Substitutions in an antibody Fv modelled against TsaE

The starting design is an antibody Fv that sits mainly on a helical surface of TsaE, a tRNA threonylcarbamoyladenosine biosynthesis protein from a Clostridiaceae bacterium. All structures and outcomes here are computed predictions, and no binding has been measured.

Target: MNQDPLKVLCPVSESPEATERIGRSLGSLLMPGDIVLLDGDLGAGKTVLTRGIASGLGLKPDVASPTYTLVFEHEAEGRGTDLFHFDVYRITGTEEFLSSGLDEYFERGGVCVIEWGTKVEEALPVEPIRAWLKGTGAERTICLRFPAGDEMRLARFRELLTNQPGIRL

Starting design: VH: QVQLVESGGGVVQPGRSLRLSCASSGFTFSNYFMHWVRQPPGKGLEWVAFITSKLNDQYYSDSVKGRFTISRDNSKNTVYLQMNSLRAEDTALYYCARNPSEDTWEFYFDYWGQGTLVTVSS VL: EIVLTQSPSSLSASVQDRVTITCRASQVISRRLAWFQQKPGKAPKLLIYAASTLASGVPSRFRGSGSGTDFTLTISSLQPEDFATYYCQQYNKLPLTFGGGTKVDIK

The predicted pose of the binder on its target:
Amino acid sequence: MNQDPLKVLCPVSESPEATERIGRSLGSLLMPGDIVLLDGDLGAGKTVLTRGIASGLGLKPDVASPTYTLVFEHEAEGRGTDLFHFDVYRITGTEEFLSSGLDEYFERGGVCVIEWGTKVEEALPVEPIRAWLKGTGAERTICLRFPAGDEMRLARFRELLTNQPGIRL
Amino acid sequence: QVQLVESGGGVVQPGRSLRLSCASSGFTFSNYFMHWVRQPPGKGLEWVAFITSKLNDQYYSDSVKGRFTISRDNSKNTVYLQMNSLRAEDTALYYCARNPSEDTWEFYFDYWGQGTLVTVSS
Amino acid sequence: EIVLTQSPSSLSASVQDRVTITCRASQVISRRLAWFQQKPGKAPKLLIYAASTLASGVPSRFRGSGSGTDFTLTISSLQPEDFATYYCQQYNKLPLTFGGGTKVDIK
Repeated sequence: MNQDPLKVLCPVSESPEATERIGRSLGSLLMPGDIVLLDGDLGAGKTVLTRGIASGLGLKPDVASPTYTLVFEHEAEGRGTDLFHFDVYRITGTEEFLSSGLDEYFERGGVCVIEWGTKVEEALPVEPIRAWLKGTGAERTICLRFPAGDEMRLARFRELLTNQPGIRL
Repeated sequence: QVQLVESGGGVVQPGRSLRLSCASSGFTFSNYFMHWVRQPPGKGLEWVAFITSKLNDQYYSDSVKGRFTISRDNSKNTVYLQMNSLRAEDTALYYCARNPSEDTWEFYFDYWGQGTLVTVSS
Repeated sequence: EIVLTQSPSSLSASVQDRVTITCRASQVISRRLAWFQQKPGKAPKLLIYAASTLASGVPSRFRGSGSGTDFTLTISSLQPEDFATYYCQQYNKLPLTFGGGTKVDIK
């Protein structure tokens, strides 16, 4: 259990459904302009977590990874928040990200979720929420770090995860 | 209906300790984050600390870190502020304040007590 | 920490006047701003949250507006009970911070 003064929280998810619930709890706290970086091995659950995030933003949770198209747009139909879901696995770094015009999504008033996003960290206009997913089998350790000064959101996120099925803090 | 009542204020010398209490009623206390906010006489408002509702995570302003401790007892519907190593600049009216409902992510103060005065002077 | 600068620090107005109070944040705080009214010897009372949403029981003559860094509290027709000190408060980041206050006196 990590109670790091760097504001890292590492819940353990016991199933894909629990991973999705963690994502939903996180998504419910996201605001337009937020950026979430997701990292972890192939198959670690980044897209499952993103599906949860989409649900928490008030979007339909029909999310697939945009590995080949680089970005999928999920536009809200009501009071939800737009989601721009990136997969930058095939991008070499910040220079290619910027020359491809992908940074224009940061100005569109939605939430950006970037799989493999550490590679493009220098392109970001704001400090992101970071998530690292690790594990094999059914369980995942999902570590999250919130930006400096974001202790209120971290506090609320911890409370949301309390007593949820398949989630251990 | 919602009621917050602070107590434990008084006059103390610098370097001494004081413990404030805030008794609450009229709401499900264990579902709400609670704050202490202070106001020096004739001056503005300064946030001091907050505590979460179930996990008891504690957060402090820099001016009181290491000297003050916020705590709560959900069975008594009470939040506390233990104030150690008091300084003259801690002289203020201390308010207990409720964070709005457990269903929001916003951090403002929808209900306040009437405050308890702490005076630190030699 | 985020500094909130209120203007003016004090003002005098007559009953029925339109009163405007500003609050400027040192950083972008989106719409995470609340306004409070405090009368002498009383605890602050919540007026507005989320920059523009009236709290329950607050008269419609109070209006909040703004986003980002620049915010305004407007009282469209000042009433005798509105003479008080007004504070803005941000909740975008810890520490939670207040403006310095605006005292509204009767002319």

Numbering runs sequentially along each chain. The heavy-chain CDR-H2 loop meets target Ala155, Arg158 and Glu159, while CDR-H3 reaches target Leu29, Met152 and Arg156. The light chain touches target Met31, Gly149 and Met152. Each mutant is built from, and compared with, the best design so far, called the reference.

1. Heavy-chain Thr52 to Ser. This CDR-H2 threonine hydrogen-bonds to target Glu159 and rests against it. Introducing serine increases predicted affinity, and the mutant becomes the reference. Ser52 keeps both interactions, and heavy-chain Ser53 adds a backbone hydrogen bond to Glu159. Heavy-chain His35 and Phe50 gain contact with target Met152, while heavy-chain Tyr59 leaves target Ala155. Dropping the methyl group probably lets the loop settle without sacrificing the hydroxyl.

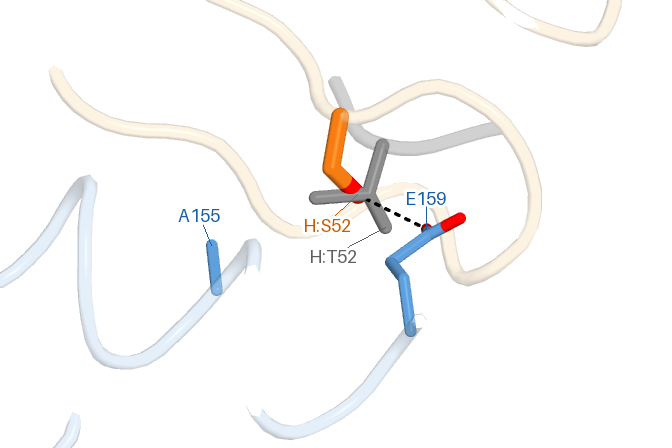
Heavy-chain Thr52 to Ser beside target Ala155 and Glu159, with the old side chain gray, the new one orange and target residues blue. These views use one predicted model apiece and draw its polar contacts as dashes; the text counts only contacts that most of the models share.

2. Heavy-chain Asp57 to Ser and Phe107 to Leu. Asp57 in CDR-H2 touches target Ala155 and forms a salt bridge with Arg158. Phe107 in CDR-H3 lies against target Met152, Arg153 and Arg156. The double substitution severely compromises predicted affinity and is dropped. No reliable binding geometry emerges. Serine cannot replace the charge and leucine offers less surface, but this mutant alone cannot separate those effects.

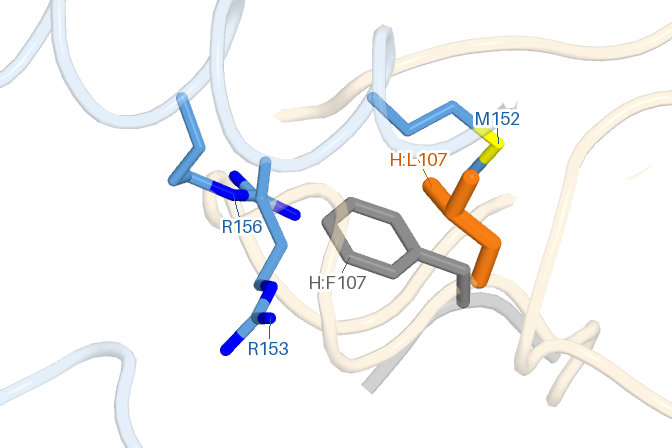
Heavy-chain Phe107 to Leu, overlaid on the reference pose, with target Met152, Arg153 and Arg156.

3. Heavy-chain Phe50 to Asn. The CDR-H2 ring covers target Met152 and Ala155. On a quick pass, asparagine seems to hurt predicted binding badly, so Phe50 stays. The mutant cannot be placed with confidence. A small polar amide is probably a poor partner for these two nonpolar side chains.

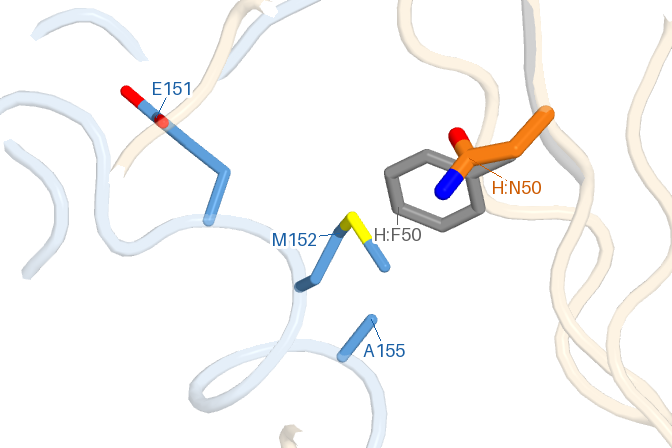
Heavy-chain Phe50 to Asn, overlaid on the reference pose, with target Glu151, Met152 and Ala155.

4. Heavy-chain Phe107 to Leu, alone. The ring spans target Met152, Arg153 and Arg156. With leucine in place, predicted binding stays about level, and the reference is unchanged. Leu107 retains only Met152, and heavy-chain Glu102 now lies near the similarly charged target Glu159. Nonpolar contact with the methionine may be enough here. This points to Asp57 to Ser as the likelier cause of the loss in mutant 2, though a combined effect remains possible.

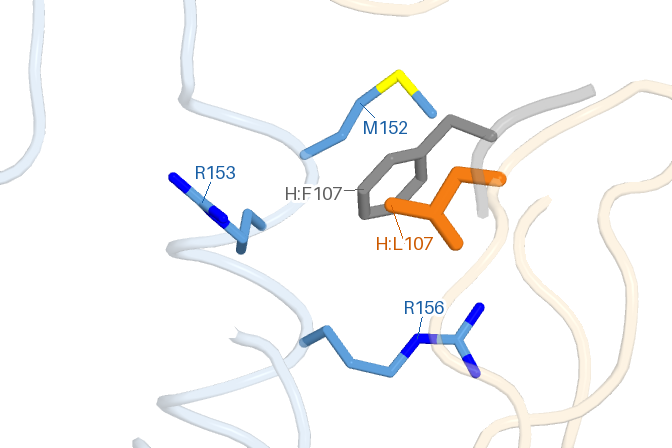
Heavy-chain Phe107 to Leu with target Met152, Arg153 and Arg156.

5. Heavy-chain Tyr59 to Gln and light-chain Ser30 to Lys. Tyr59 in CDR-H2 leans on target Glu151, and Ser30 in CDR-L1 hydrogen-bonds to the backbone of target Pro32. The binder bearing both is predicted to engage the target far less tightly than the reference and is set aside. Its placement is uncertain. Losing the aromatic surface, the short hydroxyl side chain or both could be responsible.

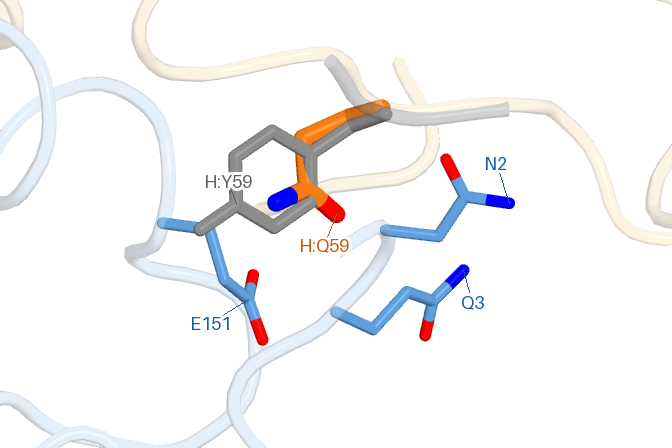
Heavy-chain Tyr59 to Gln, overlaid on the reference pose, with target Asn2, Gln3 and Glu151.

6. Heavy-chain Phe33 to Glu. This CDR-H1 ring contacts target Ala155, Arg156 and Glu159. Introducing glutamate increases predicted affinity, and the substitution is carried forward. Glu33 forms a salt bridge with Arg156, which also gains a backbone-mediated hydrogen bond with heavy-chain Glu106. Heavy-chain His35 slips away from target Met152. Pairing the arginine's charge apparently outweighs the lost packing.

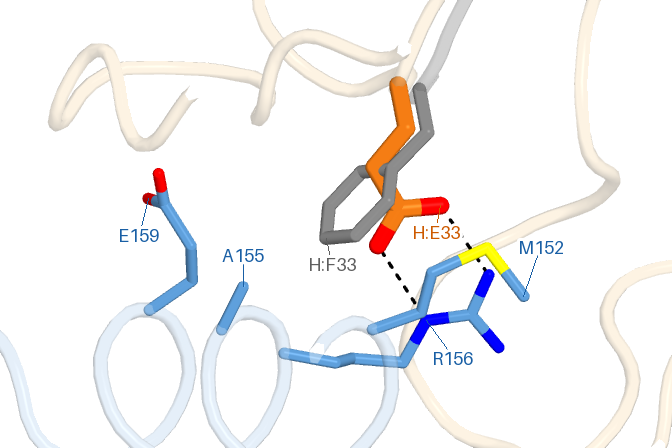
Heavy-chain Phe33 to Glu with target Met152, Ala155, Arg156 and Glu159.

7. Light-chain Lys93 to Arg and Leu94 to Phe. In CDR-L3, Lys93 touches target Gly149, while Leu94 makes a backbone-to-backbone hydrogen bond with that glycine and contacts target Met152. The pair sharply compromises predicted affinity and is not kept. There is no dependable pose. Larger side chains may disturb the close backbone approach, though neither is tested alone.

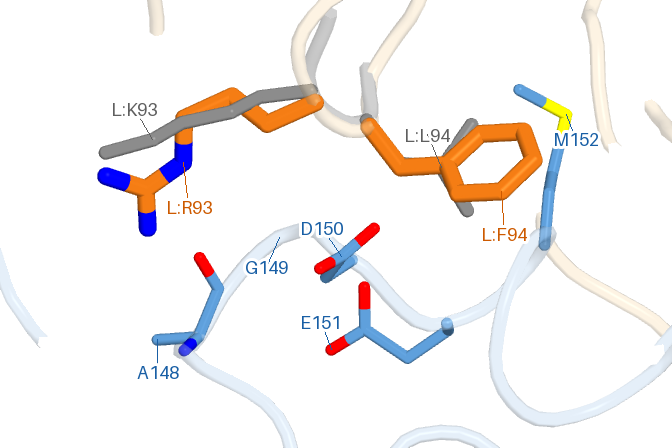
Light-chain Lys93 to Arg and Leu94 to Phe, overlaid on the reference pose, with target Ala148 through Met152.

8. Heavy-chain His35 to Asp. This CDR-H1 histidine now only grazes target Met152. A quick look suggests that aspartate greatly hurts predicted binding, so His35 remains. No convincing complex forms, and so slight a contact does not explain the loss. Position 35 usually faces inward near the junction of the two chains, where a charge may be poorly tolerated.

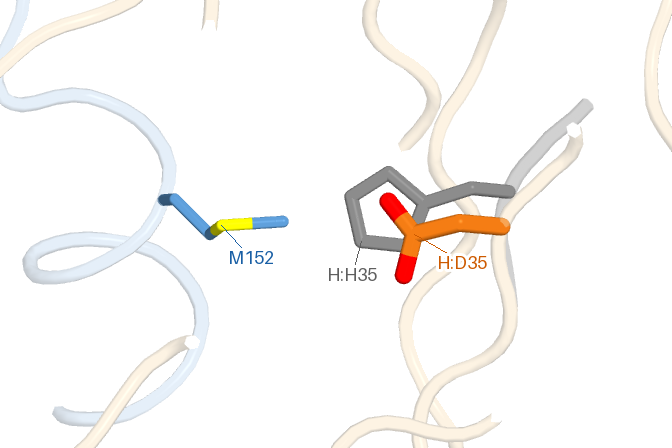
Heavy-chain His35 to Asp with target Met152.

9. Heavy-chain Ser52 to Tyr. The serine sits against target Glu159 and hydrogen-bonds to it. With tyrosine in place, predicted binding falls steeply, and Ser52 is retained. The binding mode is unresolved. The order of preference, serine over threonine over tyrosine, suggests a tight space that suits a small hydroxyl side chain.

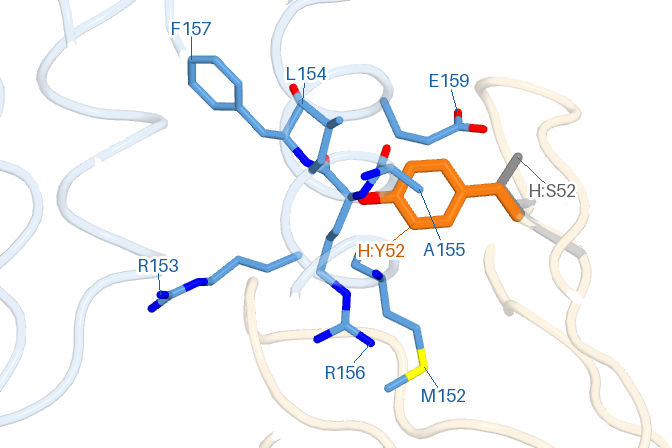
Heavy-chain Ser52 to Tyr, overlaid on the reference pose, with target Met152 through Phe157 and Glu159.

10. Light-chain Arg32 to Asn. This CDR-L1 arginine lies against target Met31, close to the positive charge of target Arg153. The binder bearing asparagine is expected to bind far less tightly than the reference and is discarded. It has no well-defined pose. Any relief of repulsion seems insufficient, perhaps because the shorter side chain gives up contact with the methionine.

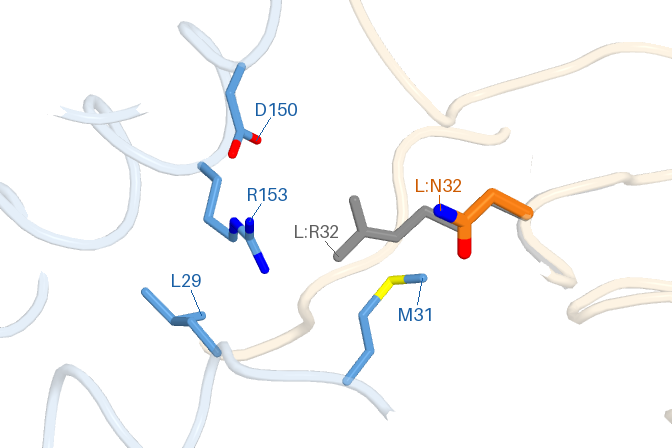
Light-chain Arg32 to Asn, overlaid on the reference pose, with target Leu29, Met31, Asp150 and Arg153.

11. Light-chain Arg32 to Lys. The same arginine, beside target Met31 and Arg153, is exchanged for another long, basic residue. Introducing lysine greatly decreases predicted affinity, so Arg32 stays. Lys32 still touches Met31 and still sits near Arg153, leaving the loss unexplained by contacts. Taken with the asparagine result, this suggests that arginine's flat guanidinium group matters beyond length or charge.

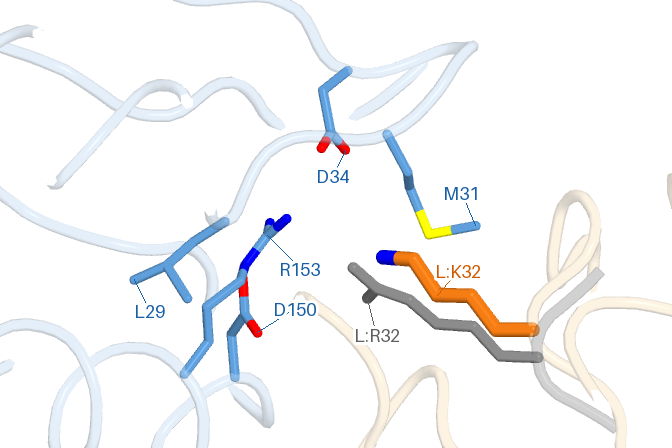
Light-chain Arg32 to Lys with target Leu29, Met31, Asp34, Asp150 and Arg153.

12. Heavy-chain Glu33 to Asp and Ser53 to Lys. Glu33 pairs with target Arg156, and Ser53 hydrogen-bonds to target Glu159 through both backbone and side chain. The double substitution heavily compromises predicted affinity and is dropped. No trustworthy pose results. Lysine complements the glutamate's charge but may not fit where serine does, and the shorter acid could also contribute.

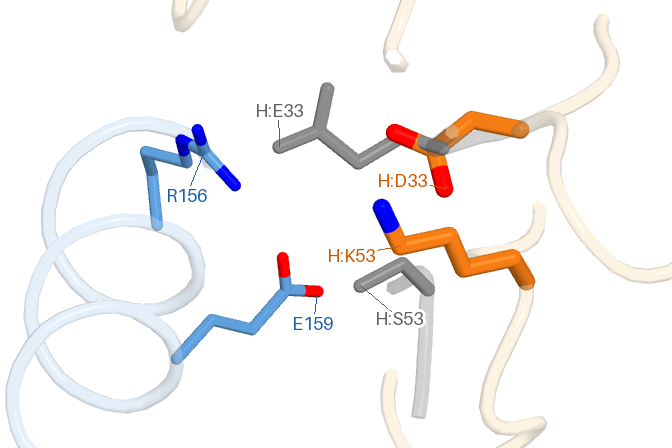
Heavy-chain Glu33 to Asp and Ser53 to Lys with target Arg156 and Glu159.

13. Heavy-chain Glu33 to Asp and Glu102 to Leu. Glu33 holds the salt bridge to target Arg156. Glu102 in CDR-H3 touches the same arginine and lies near target Glu159. On a quick pass, the pair seems to hurt predicted binding greatly, and the reference stands. Asp33 keeps the salt bridge but sits close to the negative charge of Glu159. Leu102 still touches Arg156, while heavy-chain Glu106 loses its hydrogen bond to it. Both Asp33 mutants fare poorly, which casts suspicion on the shorter acid without isolating it.

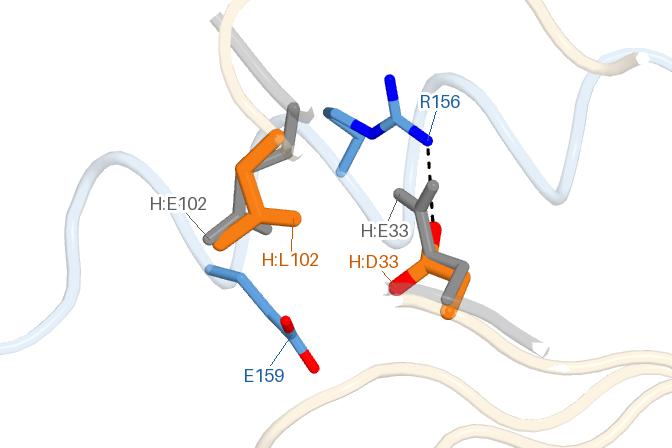
Heavy-chain Glu33 to Asp and Glu102 to Leu with target Arg156 and Glu159.

14. Heavy-chain Asp103 to Pro and Thr104 to Arg. In CDR-H3, Asp103 just brushes target Ser28, and Thr104 has a backbone hydrogen bond with target Arg156. With both substitutions in place, predicted binding rises, and this mutant becomes the reference. Arg104 keeps that bond, adds one to Ser28, and rests against Ser28 and target Leu160. Pro103 makes only glancing contact with Arg156. Arginine's reach and proline's stiffening of the loop may each help, but their shares are unknown.

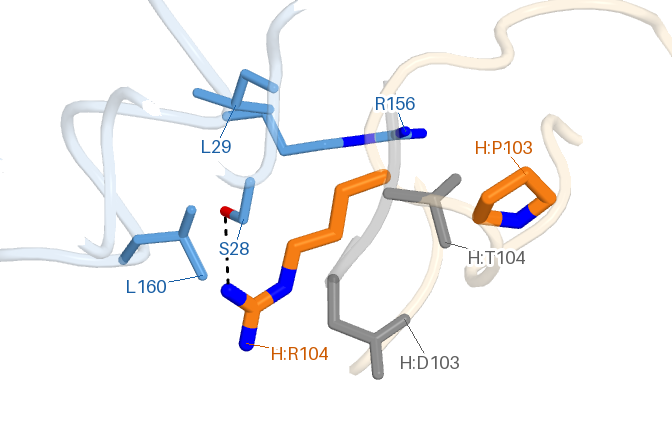
Heavy-chain Asp103 to Pro and Thr104 to Arg with target Ser28, Leu29, Arg156 and Leu160.

15. Heavy-chain Phe50 to Leu. The ring still covers target Met152 and Ala155. The binder bearing leucine is predicted to engage the target less tightly than the reference, so Phe50 is kept. Leu50 reaches Met152 but not Ala155. Heavy-chain Trp105 loses target Leu29, while heavy-chain Glu33 gains packing against target Arg156. The loss is milder than with asparagine, suggesting that both nonpolar character and the ring's breadth count.

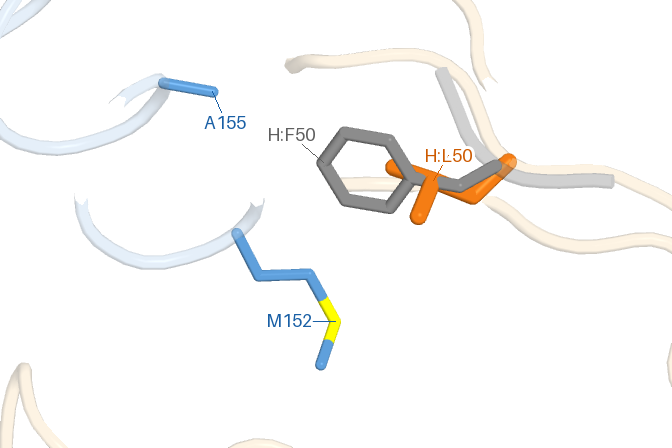
Heavy-chain Phe50 to Leu with target Met152 and Ala155.

16. Heavy-chain Lys54 to His. This CDR-H2 residue hydrogen-bonds to target Glu159 through its backbone. Introducing histidine leaves predicted affinity essentially unchanged, and Lys54 is retained. His54 keeps the backbone bond and adds a side-chain hydrogen bond to Glu159. The addition may offer little because that glutamate already has several partners.

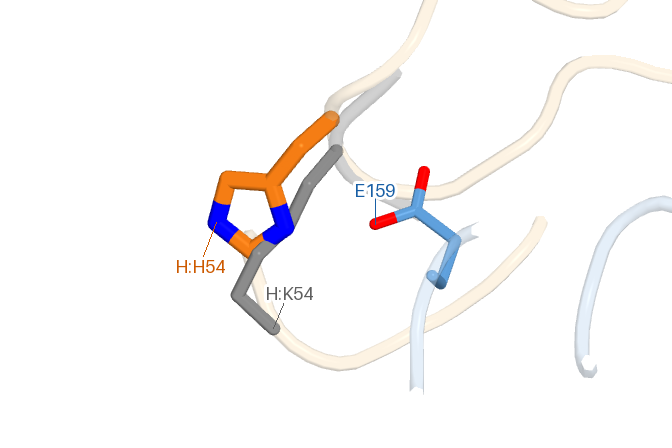
Heavy-chain Lys54 to His with target Glu159.

The best design is mutant 14, which carries heavy-chain Phe33 to Glu, Thr52 to Ser, Asp103 to Pro and Thr104 to Arg. It is predicted to bind far better than the starting design, with a confidently modelled interface.

Final design: VH: QVQLVESGGGVVQPGRSLRLSCASSGFTFSNYEMHWVRQPPGKGLEWVAFISSKLNDQYYSDSVKGRFTISRDNSKNTVYLQMNSLRAEDTALYYCARNPSEPRWEFYFDYWGQGTLVTVSS VL: EIVLTQSPSSLSASVQDRVTITCRASQVISRRLAWFQQKPGKAPKLLIYAASTLASGVPSRFRGSGSGTDFTLTISSLQPEDFATYYCQQYNKLPLTFGGGTKVDIK

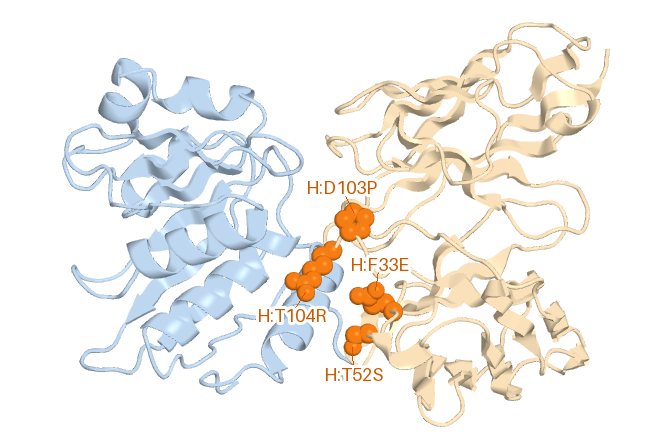
The whole final complex, with the target pale blue, the binder pale orange and side chains that differ from the start as orange spheres.

The predictions favor a binder that matches the helical face from target Met152 to Glu159. Target Glu159 takes hydrogen bonds from the heavy-chain backbone at positions 53 to 55 and from small serines at 52 and 53. Target Arg156 suits a glutamate at heavy-chain 33, supported by hydrogen bonds from CDR-H3, and target Arg158 pairs with heavy-chain Asp57. Target Met152 and Ala155 favor a broad nonpolar ring at heavy-chain 50, whereas heavy-chain 107 accepts phenylalanine or leucine.

Around that core, the predictions favor heavy-chain Pro103 and Arg104 as a pair near target Ser28 and Leu160, and light-chain Arg32 against target Met31. They disfavor bulk at heavy-chain 52, smaller or polar residues at heavy-chain 50, aspartate at heavy-chain 35, and asparagine or lysine at light-chain 32. With less certainty, since these changes come only in pairs, they also argue against shortening heavy-chain Glu33, removing the charge of heavy-chain Asp57, or enlarging light-chain 93 and 94 beside target Gly149.